The target was an HxlR family transcriptional regulator from Streptomyces.

Target sequence: MTRERAQDPNVCGVTAAIAVIDGKWKTVLLWVLESGPHRPAELRRRLPGLSEKVLTQALREMETDGLVHREVHDVLPLKTVYSLTDFGRELSEALAPLSDWGHRRLEKMAAP

Starting minibinder: MKLSKDEVKEIIKEAAEERIEEKNLDEEEIEIIEDFAEDLAEFLDYVEVPEFADYIGEAIDKFKENENGELYEVAKAVYEKLANQ

Folding the sequences together gives this model.
């Protein structure tokens, strides 16, 4: 029964979901964007340690995966704004119980 | 002679940082500069360097006309740094 022991990541729903949020920054970006649209500099101010190159790459991947929407408001001066799509908001909501579990684990690790 | 996108991104960063280091800027002015510089750096992922240079030239003219002193100075600094390459 080798099929029961081997899973193709593209078939498992949890594995597929994790693949679109893999890496340090995508879950945090979803969380920040829950509060509303943000310019790239606003995201970096809220997320110390996030470089311009890493932010741009993460946002492009999230846009490709249908999680965020990029809108260019004006050209002079250039103003670009990112927001969650409906699909991105659905994923963010689905992550809430997992976030709660993670916070409880952190509290357990900090207890004397 | 030919600048890469990464080299232009460094020029943008240098121009913004030099302007921000002036001690007479308040937090709002600093954020305006940071917002613009970040959008410029991202713009280079969507256009080539010649098109970026054309944008900077147009921005200088618009910002000078609108008396947007901090964005004008950043755009001018970027333009001058590009011209010195």
């Amino acid at each position: 029964m080798t099929r029961e022991r081997a899973q193709d990541p593209n078939v498992c729903g949890v594995t597929a979901a994790i693949a679109v949020i893999d890496g340090k920054w995508k879950t945090v970006l979803l969380w920040v964007l829950e509060s509303g649209p943000h310019r790239p500099a606003e995201l970096r101010r809220r997320l110390p340690g996030l470089s311009e190159k890493v932010l741009t790459q993460a946002l492009r991947e999230m846009e490709t995966d249908g999680l965020v929407h990029r809108e260019v408001h004006d050209v002079l001066p250039l103003k670009t704004v990112y927001s969650l799509t409906d699909f991105g908001r659905e994923l963010s909501e689905a992550l809430a119980p997992l976030s709660d579990w993670g916070h409880r684990r952190l509290e357990k690790m900090a207890a004397p | 002679m030919k600048l890469s996108k990464d080299e232009v991104k460094e020029i943008i960063k240098e121009a913004a940082e030099e302007r921000i280091e002036e001690k007479n800027l308040d937090e709002e002015e600093i954020e305006i500069i940071e917002d613009f510089a970040e959008d410029l750096a991202e713009f280079l992922d969507y256009v080539e360097v010649p098109e970026f240079a054309d944008y900077i030239g147009e921005a200088i003219d618009k910002f000078k006309e609108n008396e947007n002193g901090e964005l004008y100075e950043v755009a001018k600094a970027v333009y001058e740094k590009l011209a010195n390459q």

Every verdict on binding came from scoring a predicted interface, so structures and outcomes alike were computed, not measured.

## Variant 1

The binder received aspartate in place of Glu38, valine in place of Glu58 and phenylalanine in place of Ala59. Glu38 had lain against target Pro40, Ala41 and Glu52 and formed a salt bridge with Arg44; the other two had grazed Leu76. The variant was expected to reduce affinity, so the starting design remained the reference. No reliable binding mode emerged, possibly because the shorter aspartate reached Arg44 less easily.

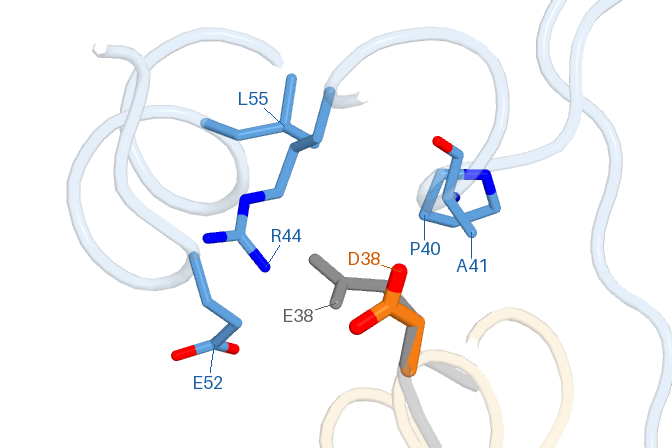
Aspartate (orange) in place of Glu38 (gray), overlaid on the reference pose, with target Pro40, Ala41, Arg44 and Glu52 (blue). In every panel, a dashed line is a polar contact in that particular model; the text goes by what most predictions agree on, which may be fewer bonds.

## Variant 2

The edits were glutamate in place of Lys9, lysine in place of Glu34 and proline in place of Phe63. Lys9 had paired with target Glu52 and Glu34 with target Arg45, while Phe63 had touched target Pro77. By the score, the variant was about level with the reference, which stayed. The edited positions lost steady target contact and the binder sat differently, which may have compensated.

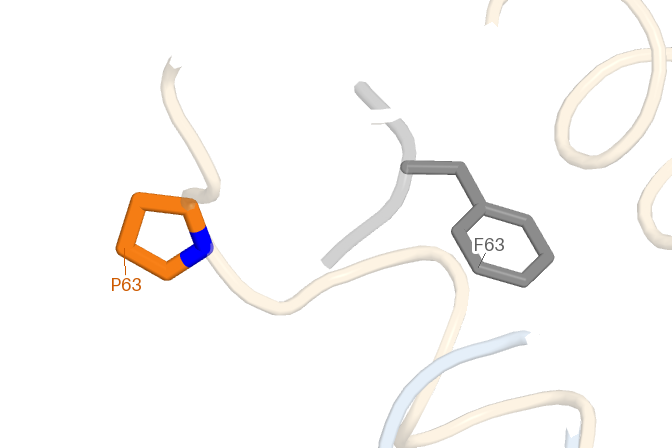
Proline in place of Phe63, with the old binder overlaid on the new pose.

## Variant 3

This variant carried phenylalanine in place of Glu34, the partner of target Arg45, and leucine in place of Asp39. On the target, that aspartate had paired with Arg39, touched Leu78 and Lys79, and hydrogen-bonded to Thr80's backbone and side chain. The result was inferior by the score and was dropped. Its placement was uncertain; leucine's inability to make those polar contacts was a plausible cause.

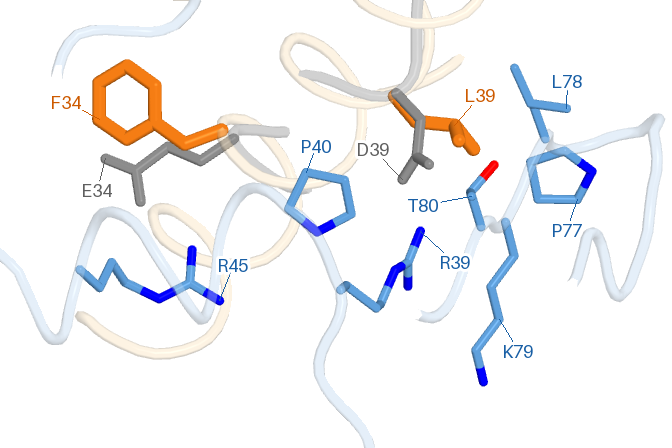
Leucine in place of Asp39 and phenylalanine in place of Glu34, overlaid on the reference pose, with target Arg39, Arg45 and Thr80.

## Variant 4

Tyrosine in place of Glu34 came with lysine in place of Glu42 and isoleucine in place of Phe43. The old residues had, respectively, paired with target Arg45, bonded to Arg70 and Tyr82, and rested on Leu78. Affinity was expected to fall, and the reference stood. The complex could not be modelled confidently, perhaps because lysine put a positive charge beside target Arg70.

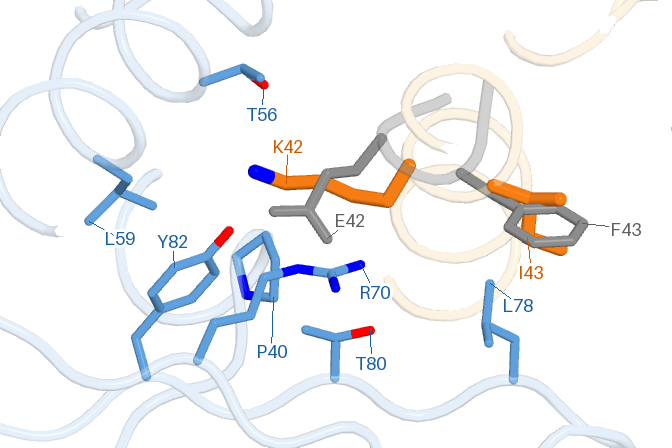
Lysine in place of Glu42 and isoleucine in place of Phe43, overlaid on the reference pose, with target Arg70, Leu78 and Tyr82.

## Variant 5

The binder took methionine in place of Glu42 and glutamate in place of Tyr46. Both old residues had contacted target Arg70, and Glu42 had also hydrogen-bonded to target Tyr82. Inferior by the score, the pair was discarded. No dependable pose was found, and losing either the salt bridge or the ring at Arg70 could have been responsible.

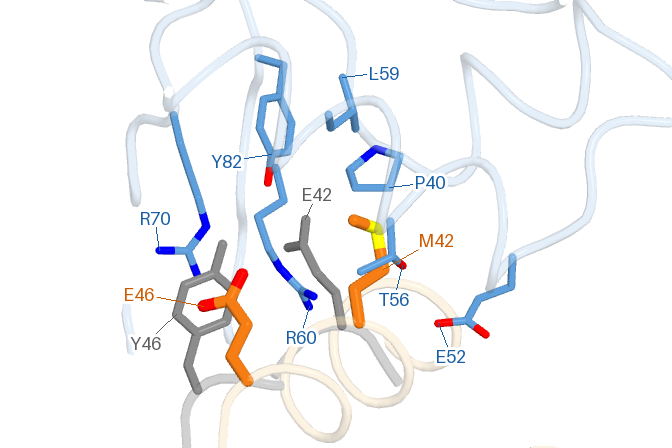
Methionine in place of Glu42 and glutamate in place of Tyr46, with target Arg60, Arg70 and Tyr82.

## Variant 6

The edits were aspartate in place of Glu42, the partner of target Arg70 and Tyr82, and glutamine in place of Asn68, a loop residue without steady target contact. They were expected to enhance affinity greatly, and the variant became the reference.

Asp42 kept the salt bridge and hydrogen bond and added contact with target Pro40, while Gln68 only brushed target Pro77. Binder Tyr46 gained a hydrogen bond to target Glu63, and binder Asp45 no longer sat near the like charge of target Glu52. The shorter acid probably seated the second helix better, although neither edit was tested alone.

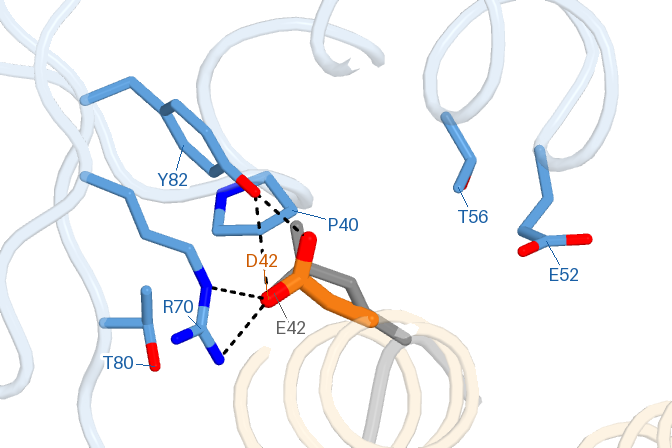
Aspartate in place of Glu42, with target Pro40, Arg70 and Tyr82.

## Variant 7

Aspartate in place of Tyr46 was combined with methionine in place of Ile56. Only the tyrosine had steadily engaged the target, at Glu63 and Arg70. The variant was far inferior by the score and was not kept. It lacked a convincing pose, which could reflect the missing ring or disturbed packing around the binder's third helix.

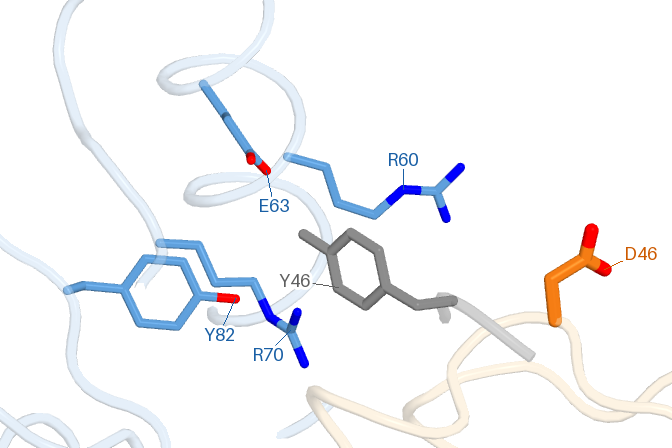
Aspartate in place of Tyr46, overlaid on the reference pose, with target Arg60, Glu63 and Arg70.

## Variant 8

This variant had glycine in place of Asp39, methionine in place of Phe43 and threonine in place of Gln68. The aspartate had held target Arg39 and Leu78 through Thr80, the phenylalanine had touched Leu78, and the glutamine had grazed Pro77. A large reduction in affinity was expected, leaving the reference unchanged. Placement was unreliable, plausibly because glycine removed the aspartate's bonds and loosened the helix.

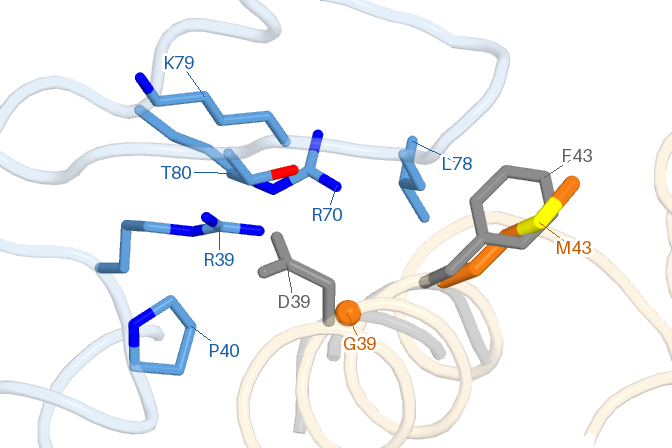
Glycine in place of Asp39 and methionine in place of Phe43, overlaid on the reference pose, with target Arg39, Leu78 and Thr80.

## Variant 9

The binder's second helix received tyrosine in place of Phe36, tyrosine in place of Glu38 and methionine in place of Ala41. Their target partners had been, respectively, Pro77; Pro40, Ala41 and Arg44; and Glu52. Superior by the score, this became the reference.

Tyr38 gave up the salt bridge to target Arg44 but covered the same patch and reached Glu52. Tyr36 and Met41 kept their predecessors' partners, while binder Asp39 lost its bond to the side chain of target Thr80. Broader packing by the larger side chains may have outweighed the polar losses.

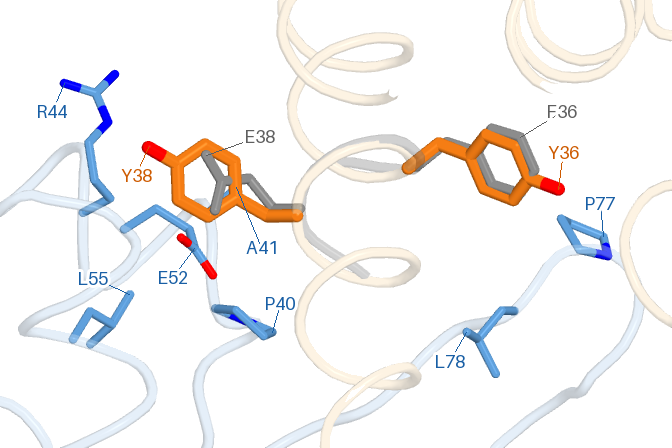
Tyrosines in place of Glu38 and Phe36, with target Pro40, Arg44, Glu52 and Pro77.

## Variant 10

The edits were leucine in place of Phe43, which had touched target Leu78, and aspartate in place of Tyr46, which had engaged target Glu63 and Arg70. They were expected to reduce affinity sharply and were dropped. Leu43 still met Leu78, and Asp46 formed a salt bridge with Arg70. Binder Tyr55, however, left target Val75 and Leu76 and hydrogen-bonded to Asp74, suggesting that removing the rings had shifted the binder's hold on that loop.

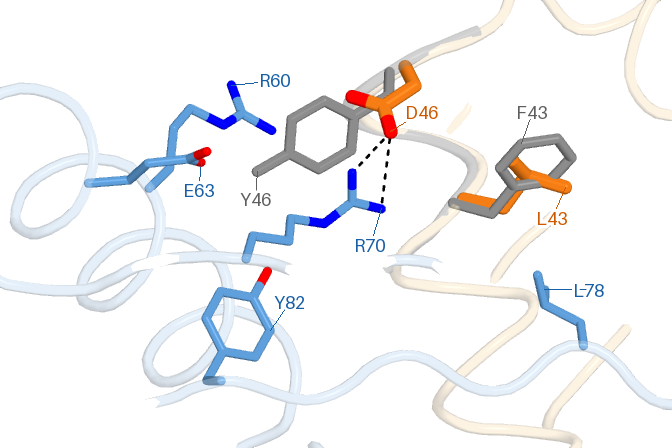
Aspartate in place of Tyr46 and leucine in place of Phe43, with target Glu63, Arg70 and Leu78.

## Variant 11

Phenylalanine in place of Tyr46 came with arginine in place of Glu58 and tyrosine in place of Lys62. Tyr46 had contacted target Glu63 and Arg70, Glu58 nothing steadily, and Lys62 target Leu76. The combination was expected to enhance affinity and became the reference.

Phe46 lay against target Arg60 and Arg70, so the hydrogen bond to Glu63 appeared dispensable. Tyr62 rested on target Leu76, which binder Arg58 only skimmed. Rings suit both flat arginine groups and nonpolar leucine, and either aromatic edit could have helped.

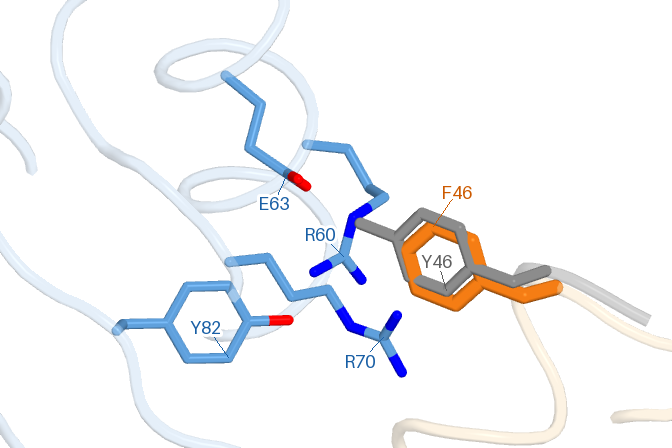
Phenylalanine in place of Tyr46, with target Arg60, Glu63 and Arg70.

## Variant 12

The binder took phenylalanine in place of Tyr38 and histidine in place of Asp42. The tyrosine had covered target Pro40, Ala41, Arg44 and Glu52; the aspartate had paired with target Arg60 and Arg70 and contacted Pro40 and Tyr82. By the score the variant was inferior, and the reference held.

Phe38 retained its patch and added target Leu55. His42 hydrogen-bonded to target Thr56 and Tyr82 but made no salt bridges, probably the main cost. Binder Asp35 also lost target Arg39, although binder Glu31 paired with target Arg45.

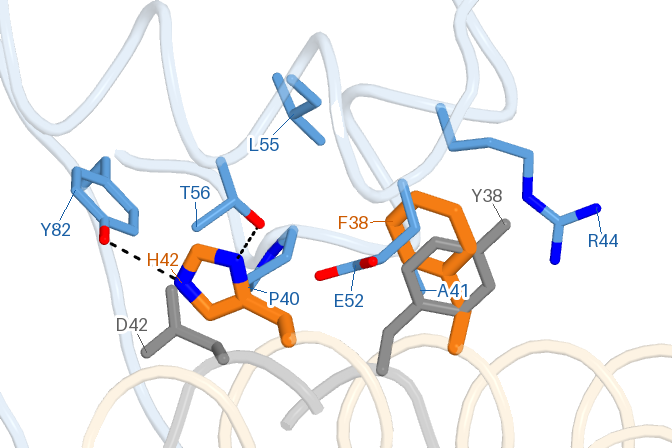
Histidine in place of Asp42 and phenylalanine in place of Tyr38, with target Pro40, Leu55, Thr56 and Tyr82.

## Variant 13

Isoleucine in place of Leu40 accompanied glutamine in place of Met41. The leucine had grazed target Leu78, and the methionine had lain against target Glu52. The pair was far inferior by the score and was discarded. Without a trustworthy pose, contacts could not explain so large a loss.

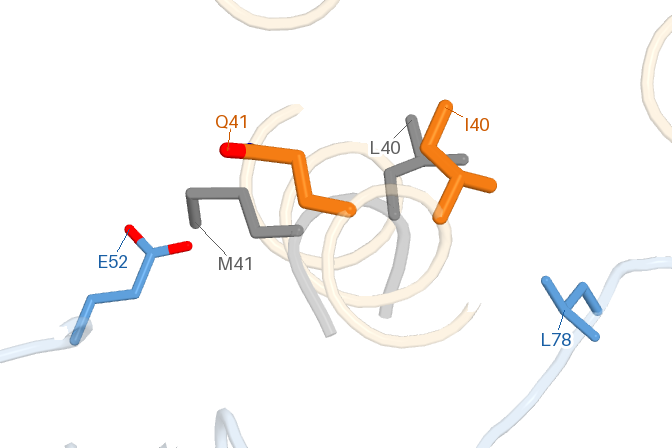
Glutamine in place of Met41 and isoleucine in place of Leu40, with target Glu52 and Leu78.

## Variant 14

This variant carried aspartate in place of Phe46, lysine in place of Arg58 and isoleucine in place of Ala83. The ring had met target Arg60 and Arg70, the arginine had skimmed Leu76, and the alanine had no steady partner. Affinity was expected to drop steeply, so the reference stayed. Asp46 paired with both target arginines, but binder Tyr36 lost target Pro77, and binder Asp45 approached target Glu52. Charge pairing apparently could not replace the ring's packing.

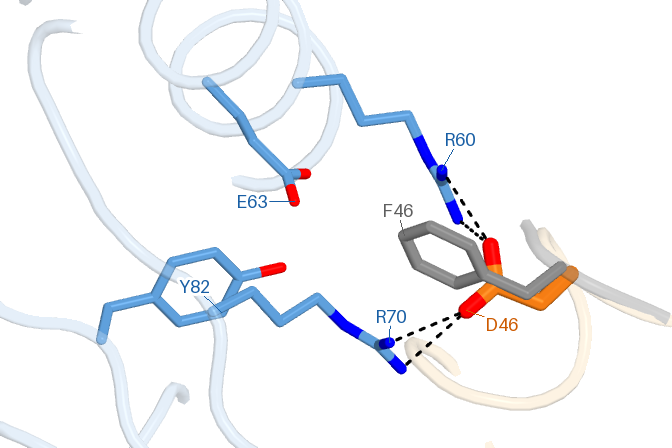
Aspartate in place of Phe46, with target Arg60 and Arg70.

## Variant 15

The edits were glycine in place of Lys2, isoleucine in place of Val8 and lysine in place of Glu21, in or before the first helix and all without steady target contact. Expected affinity was essentially unchanged, and the reference was retained. The new residues also stayed off the interface, the likely reason.

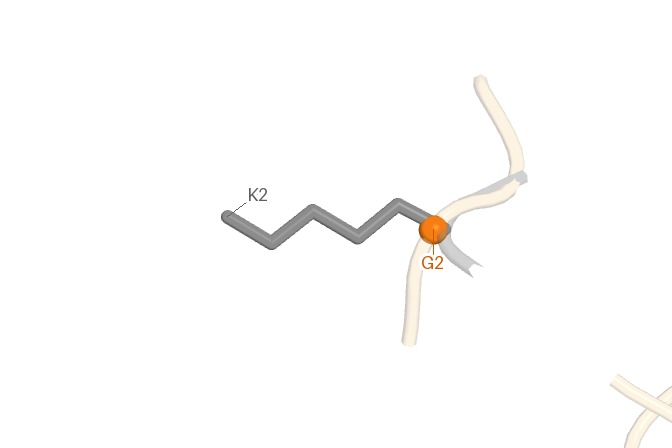
Glycine in place of Lys2, with no target residue close enough to draw.

## Variant 16

Aspartate in place of Phe46 was paired with glutamate in place of Val49. Only the phenylalanine had steadily touched the target, at Arg60 and Arg70. Far inferior by the score, the variant was set aside. Asp46 again bridged both arginines, but binder Tyr36, Asp39 and Asp45 lost their respective links to target Pro77, the Thr80 backbone and Arg60. Repeated losses with different companion edits pointed to Asp46 as the probable cause.

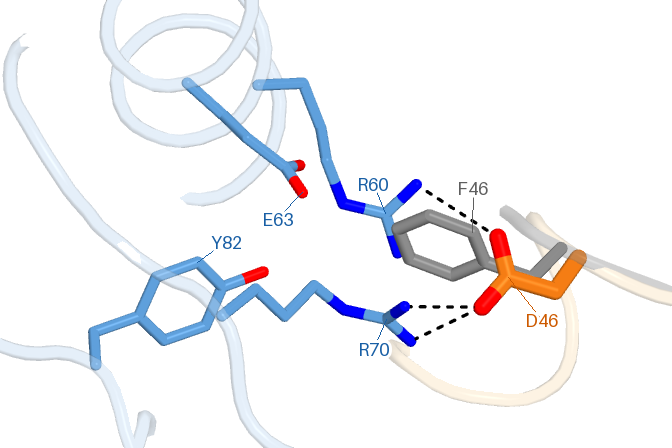
Aspartate in place of Phe46, with target Arg60, Glu63, Arg70 and Tyr82.

## Overall best and lessons

Variant 11, which also carried the edits of variants 6 and 9, was the best design and was far superior to the start by the score.

Final sequence: MKLSKDEVKEIIKEAAEERIEEKNLDEEEIEIIEDYAYDLMDFLDFVEVPEFADYIGRAIDYFKENEQGELYEVAKAVYEKLANQ

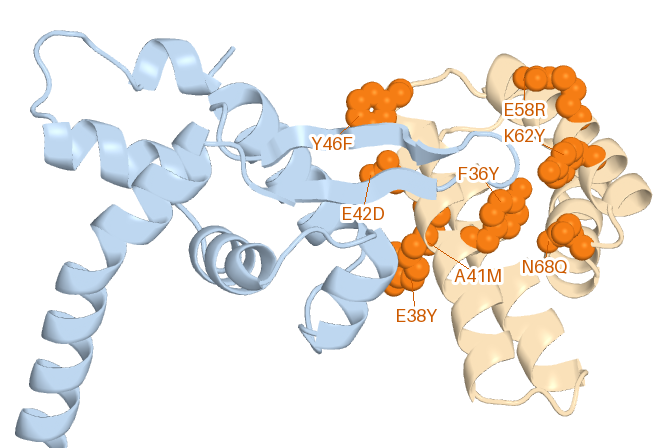
The final complex, with the target pale blue, the binder pale orange and side chains differing from the start as orange spheres.

The predictions favored a second helix mixing short acids with rings. Binder Asp39 suited target Arg39 and the Thr80 backbone, and binder Asp42 suited target Arg60, Arg70 and Tyr82. Aromatics were favored at position 38, over target Pro40 and Arg44, and at 46, against target Arg60 and Arg70, with methionine at 41 beside target Glu52. Binder Tyr36, Phe43, Tyr55, Tyr62 and Phe63 covered the target's nonpolar loop from Val75 to Leu78.

Although edits were only tested in groups, the predictions argued against removing the acid at binder position 39 or 42, replacing Phe43, and above all putting an acid at 46, even where it formed salt bridges.